Designing a minibinder against a GNAT family acetyltransferase

The target is an acetyltransferase of the GNAT family from Pseudomonadota, possibly a single domain of the full protein. The site spans several of its strands and the helices and loops around them, mixing hydrophobic and charged surfaces. The 83-residue binder meets it with an N-terminal segment, which includes a short strand, and two helices.

Target sequence: MDEALAVNFQPWRPADRDAGLALFDSNVPKYFAEQERQDFLDHVDVLPGPYFLLMDAGDSPVGCGGYAREKDRPGSAALCWGMIRGDRHGQGLGDALLRFRLDQIAVDPAFHEVRIETSQFSRGFFARYGFVPTRQVVDGFAPGIDLIAMTLDLAAYRARRT

Starting binder sequence: MAFGYRSLLDKESRMKRFVRVLLEKAKREGPDSEPTESQLEELVEVYTPEEFYRYLEKYRGKDEEAYEMLKRVYELYLKLRSR

Computed backbone of the complex, before any changes:
């Protein structure tokens, strides 16, 4: 019997920008390169899809992430800029964030798959949920950070939810 | 539990990322540095020759180091694409 994490998902607001930057910065240099900071800001300043701030029981920001419909690939959703505060890894928060987003995507029958671009450091995490690698680019994000494209077929995920 | 994933970028933003990565590689390896095979394969998968050329031309007069690098990369891209 799992003990539930006491977390709250809040829709992203412009006021959350500084909290998001602190979350991003706490994952540099291993999980993100400093040079990607502007890419993250461009995402949250536009918001092509739903985005959330994750709060712990103490009302402290511990993560963020979202998803968006892929404009050029009908039926595909992309996971967007998911992260957990660097000092909170390994505590099940990543699982909570991913399940939250997949559950929202799965409700919409227009989607049949979910796509991500992640690194070699997170590949194993996504593989546990059934994401399969489709492409790998050495140093694709930065020196020492490979780009690993992965795809989840939603049919199996939906079957497990029913 | 490791974390770090990004949205899928549009084609122009992907080119900016490739340029950033390749220029950093060249700083470490010297001006004759080449993309890896997987980096070239990514370019073939994402861009048509017309699209690639259109994006590389945006660097002319703005960042000549990137422009000259991308011209060399474009030749490698065309060779790989022709196989």
């Amino acid at each position: 019997m799992d003990e539930a994490l006491a977390v709250n998902f809040q829709p992203w607001r412009p006021a959350d920008r500084d909290a998001g930057l602190a979350l991003f910065d706490s994952n540099v240099p291993k999980y993100f390169a400093e040079q990607e900071r502007q890419d993250f800001l461009d995402h949250v300043d536009v918001l092509p899809g739903p985005y959330f701030l994750l709060m712990d029981a103490g009302d402290s920001p511990v993560g963020c992430g979202g998803y968006a419909r892929e404009k050029d690939r009908p039926g595909s959703a992309a996971l967007c800029w998911g992260m957990i505060r660097g000092d909170r890894h390994g505590q099940g928060l990543g699982d909570a964030l991913l399940r939250f987003r997949l559950d929202q995507i799965a409700v919409d029958p227009a989607f049949h798959e979910v796509r991500i671009e992640t690194s070699q450091f997170s590949r194993g995490f996504f593989a546990r949920y059934g994401f399969v690698p489709t492409r790998q680019v050495v140093d694709g994000f930065a020196p020492g950070i490979d780009l690993i494209a992965m795809t989840l077929d939603l049919a199996a995920y939906r079957a497990r939810r029913t | 539990m490791a974390f770090g994933y990004r949205s899928l970028l549009d084609k122009e933003s992907r080119m900016k990322r490739f340029v950033r990565v390749l220029l950093e590689k060249a700083k470490r390896e010297g001006p004759d540095s080449e993309p890896t095979e997987s980096q070239l394969e990514e370019l073939v998968e994402v861009y048509t020759p017309e699209e690639f050329y259109r994006y590389l031309e945006k660097y002319r007069g703005k960042d000549e180091e990137a422009y000259e690098m991308l011209k060399r990369v474009y030749e490698l891209y065309l060779k790989l694409r022709s196989r």

All structures and binding effects described here are computed, not measured. Each step makes substitutions in the binder and is compared with the parent sequence, the best design up to that point.

Step 1, G4A, is predicted to boost binding. Glycine in the binder's strand makes backbone hydrogen bonds to target T118 and S122. Alanine keeps them and rests its methyl group against target F32, plausibly filling a small gap while making the strand less flexible. This design becomes the parent sequence.

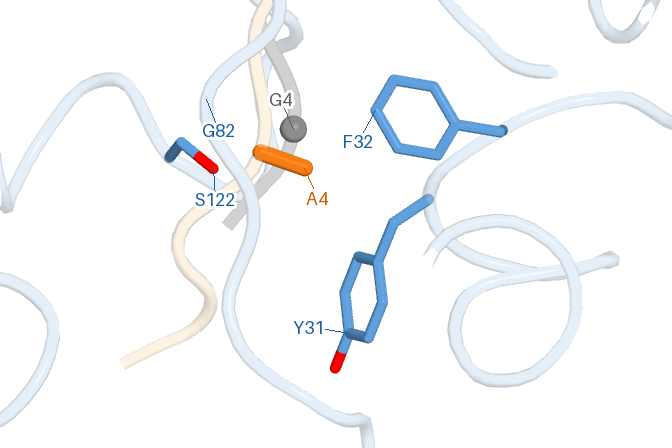
G4A near target Y31, F32, G82 and S122, with the old side chain gray, the new one orange and target residues blue. The close-ups each come from a single predicted structure, whose polar contacts are dashed; a bond that most other predictions lack is treated as absent in the text.

Step 2, S38Q, leaves predicted affinity about the same. Serine in the binder's second helix hydrogen bonds to the backbone of target V138. Glutamine also reaches the backbone of Q136 and lies against V137, but the extra contacts bring no clear benefit, and serine stays.

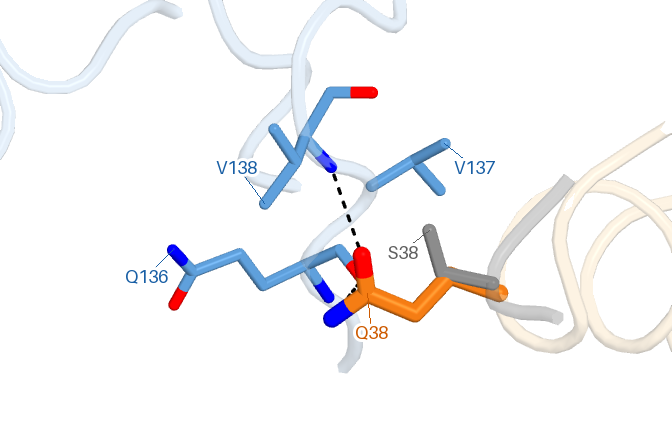
S38Q beside target Q136, V137 and V138.

Step 3, F3R, is disfavored by the calculation. Phenylalanine, just before the binder's strand, fills a largely hydrophobic pocket formed by target G82, M83, I84, G94, L97, L98, F125 and F126. Arginine retains only G94 and F125 and brings its charge close to target R128. Lost packing and repulsion probably both contribute, and the substitution is dropped.

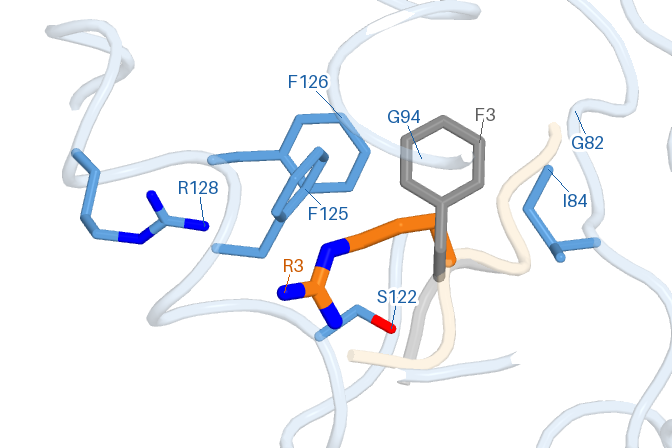
F3R with target I84, G94, F125, F126 and R128.

With step 4, F3S+A4R+E42D, predicted affinity falls sharply. Serine gives up most of the pocket contacts and hydrogen bonds to the backbone of target W81 and G82. The pose shifts, and binder R4 takes up the contacts with target Y31, E36, W81 and F141 that belonged to binder R6, suggesting that the strand has slipped. Binder D42 forms a salt bridge with target R135. The effects cannot be separated, and none of these substitutions is kept.

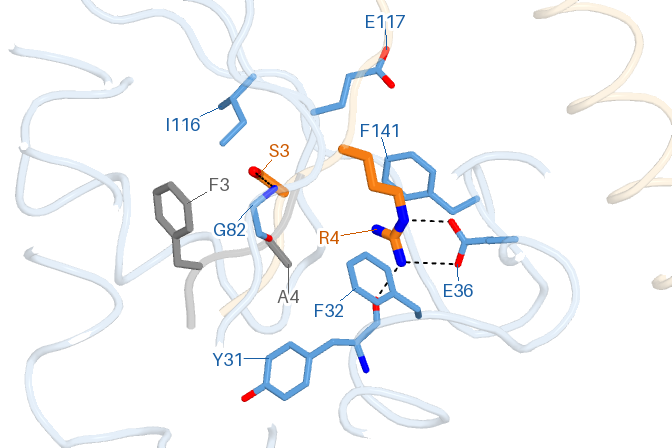
F3S and A4R near target F32, E36, G82 and F141, with the old binder overlaid on the new pose.

Step 5, S7R+L8D+S38E, makes little difference to the calculation. In the loop after the binder's strand, arginine trades serine's hydrogen bonds to target H43 and W81 for salt bridges with E70 and E117, though it sits near the positive R115. Aspartate loses leucine's packing against target A78 and R115, and glutamate loses the hydrogen bond to target V138. Gains and losses may cancel, and the parent sequence stands.

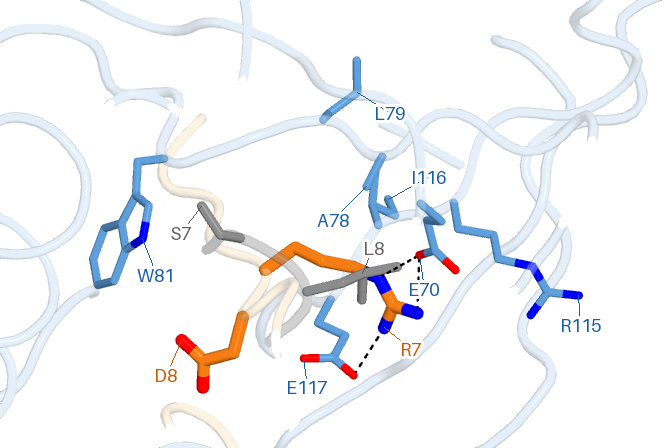
S7R and L8D with target E70, A78, R115 and E117.

Step 6, F3I+R17K+R20K, is predicted to diminish binding greatly. Isoleucine is hydrophobic but reaches only I84, G94 and F125 of the target pocket. In the binder's first helix, K17 pairs with target E36 and D39 instead of E117, while K20 keeps the salt bridge to D39 but loses Q35. Even these conservative substitutions change the interface, although none can be blamed individually. All are discarded.

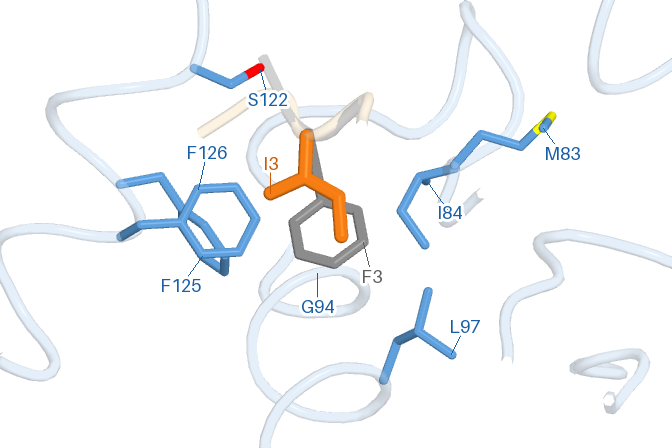
F3I among target M83, I84, G94, L97, F125 and F126.

Step 7, V21A, is strongly disfavored by the calculation. Valine in the binder's first helix packs against the ring of target F141, whereas alanine only grazes the neighboring D139 and G140. This small hydrophobic contact appears important for seating the helix on that loop, so valine remains.

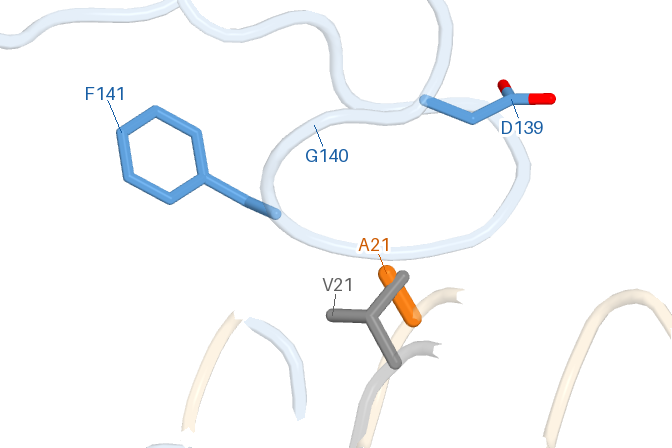
V21A beside target D139, G140 and F141.

At step 8, R6I, predicted affinity falls steeply. Arginine in the binder's strand lies against target F32, W81 and F141, forms a salt bridge with E36 and hydrogen bonds to the backbone of Y31, while its own backbone pairs with E117. Isoleucine keeps only W81. The site seems to need a long side chain that can pass between aromatic rings and deliver a positive tip. Arginine is retained.

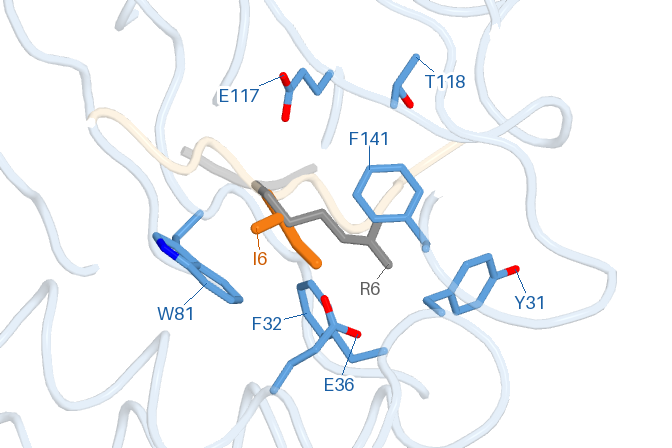
R6I with target Y31, F32, E36, W81, E117 and F141.

Step 9, Y5P, is predicted to diminish binding. Tyrosine lies along target L79 to G82, touches T118 and F126, and hydrogen bonds to R101 and, backbone to backbone, to G82. Proline loses both bonds and much of the packing, though it gains a backbone bond to W81. Lacking an amide hydrogen and an aromatic ring, it is probably a poor fit for this strand position, and it is not adopted.

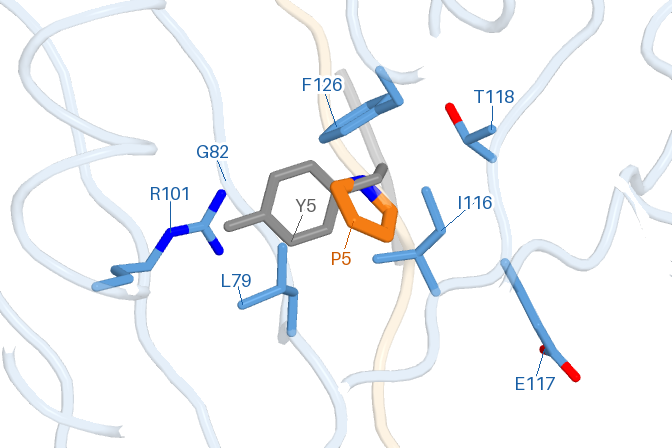
Y5P near target L79, G82, R101, T118 and F126.

Step 10, R6E, is disfavored by the calculation. In place of arginine's contacts, glutamate sits against target G82 and F126 and forms a salt bridge with R101. Binder Y5 meanwhile picks up target Y31, F32 and E36. The strand apparently rearranges, keeping glutamate away from the acidic E36, and the new contacts do not seem to repay the loss. The parent sequence is unchanged.

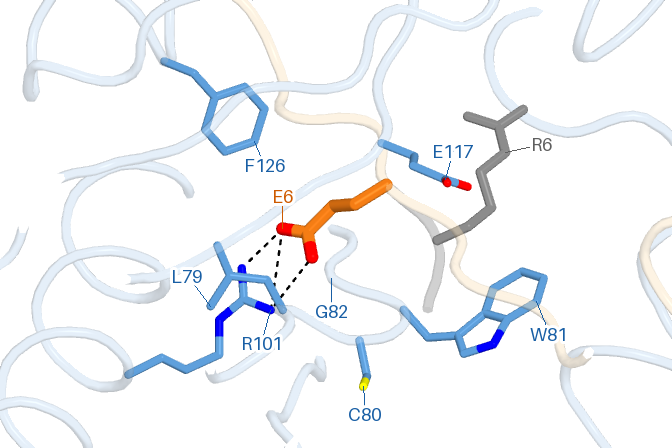
R6E with target W81, G82, R101, E117 and F126.

In step 11, R20M, predicted affinity falls. Methionine still lies against target Q35, but it cannot reproduce arginine's hydrogen bond to that residue's backbone or its salt bridge with D39. This acidic patch appears to prefer a positive partner, and arginine stays.

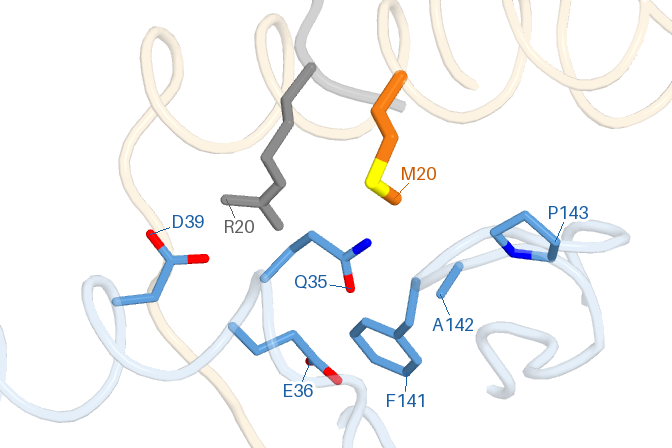
R20M beside target Q35, E36 and D39.

Step 12, F3Y+Y5H+E24M, is favored by the calculation. Binder Y3 keeps phenylalanine's pocket contacts and adds a hydrogen bond to target R101 and a backbone pairing with I84. Binder H5 preserves most of tyrosine's contacts, including the bond to R101, and makes a further bond to the backbone of G82. In the first helix, methionine packs against target P143, where glutamate touched Q35. This step cannot tell the contributions apart, and all three enter the parent sequence.

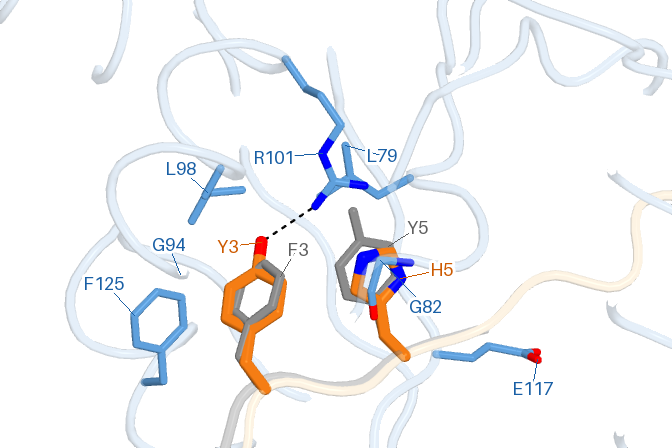
F3Y and Y5H among target L79, G82, G94, L98, R101 and F125.

Step 13 makes R6E in the new parent sequence, and it is predicted to diminish binding. Glutamate hydrogen bonds to target H43 and keeps only W81 of arginine's partners. The pose shifts, and binder Y3 loses target L98 and R101. As with the earlier replacements, removing this arginine disturbs neighboring contacts, suggesting that it helps position the whole segment. The substitution is dropped.

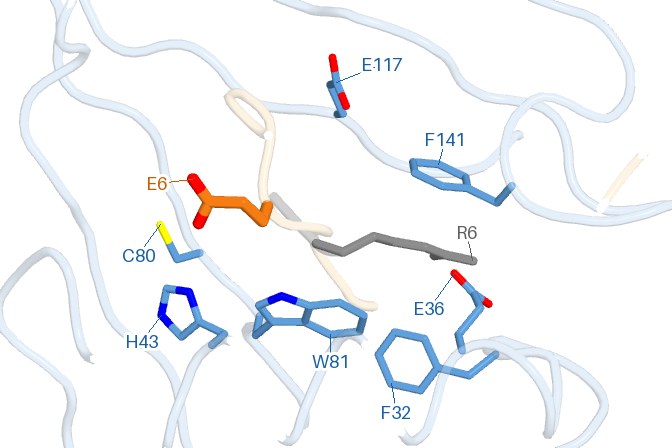
R6E near target F32, E36, H43, W81 and F141.

Step 14, R17H, is heavily disfavored by the calculation. Histidine still touches target F141, but it is shorter and mostly uncharged, and the salt bridge to E117 disappears. That bridge, also absent with lysine in step 6, is likely an important anchor for the binder's first helix. Arginine is kept.

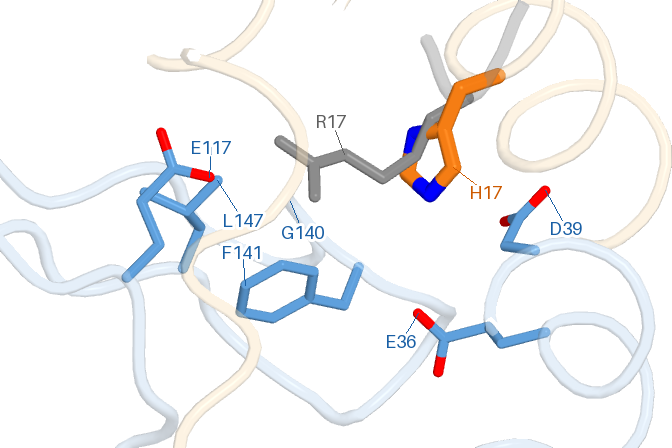
R17H with target E36, D39, E117 and F141.

Step 15, H5Y, has no appreciable effect on predicted affinity. Both rings lie along target L79 to G82, touch F126, and hydrogen bond to R101 and the backbone of G82. Since restoring tyrosine costs little, the gain in step 12 probably came from F3Y, E24M or both. Histidine stays in the parent sequence.

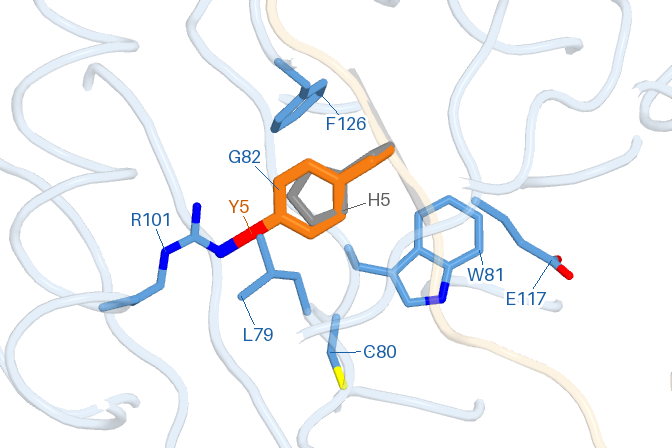
H5Y beside target L79, C80, W81, G82, R101 and F126.

With step 16, S7F, predicted affinity rises. Serine touches target C80 and makes a backbone hydrogen bond to W81. Phenylalanine gives these up to lie across target E70, A78, R115, I116 and E117, while binder L9 gains a contact with target A68. Arginine reached the same patch in step 5 with no net gain, though alongside other substitutions. A neutral ring may suit it by covering nonpolar surface without placing a charge beside R115. The substitution is carried forward.

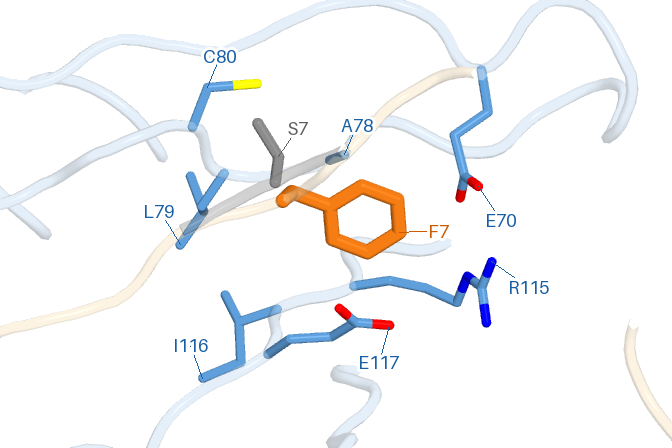
S7F with target E70, A78, C80, R115, I116 and E117.

The best design overall is that of step 16, carrying F3Y+G4A+Y5H+S7F+E24M. The calculation favors it far above the starting binder and models its interface with confidence.

Final binder sequence: MAYAHRFLLDKESRMKRFVRVLLMKAKREGPDSEPTESQLEELVEVYTPEEFYRYLEKYRGKDEEAYEMLKRVYELYLKLRSR

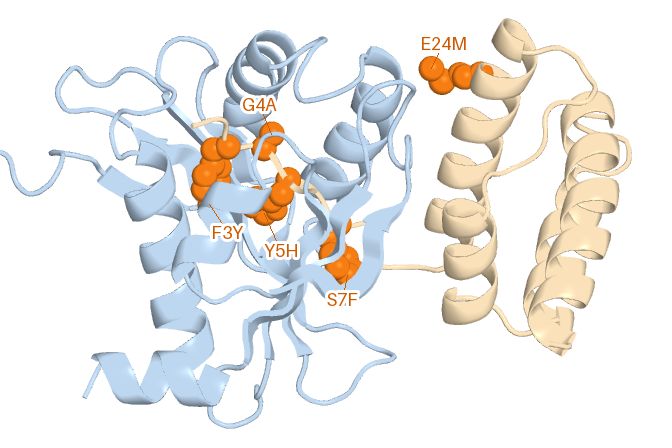
The final complex, with the target pale blue, the binder pale orange and side chains that differ from the start as orange spheres.

Against this target, the predictions favor an interface built on binder positions 3 to 7. Position 3 calls for an aromatic ring in the hydrophobic pocket, with tyrosine also able to reach target R101. Position 4 suits a small alanine against target F32, and position 5 takes histidine or tyrosine with its backbone free to pair with target G82. Position 6 needs arginine between the target's aromatic rings and E36, and position 7 benefits from phenylalanine beside target A78 and I116.

In the binder's first helix, the predictions favor arginines at 17 and 20, facing target E117 and D39, and valine at 21 against target F141. Methionine at 24 is compatible, though its own contribution is unresolved, and extra hydrogen bonding from position 38 brings no evident gain. The predictions argue against a positive charge in the hydrophobic pocket, proline in the strand, a smaller side chain at 21, and replacing the arginines at 6, 17 or 20.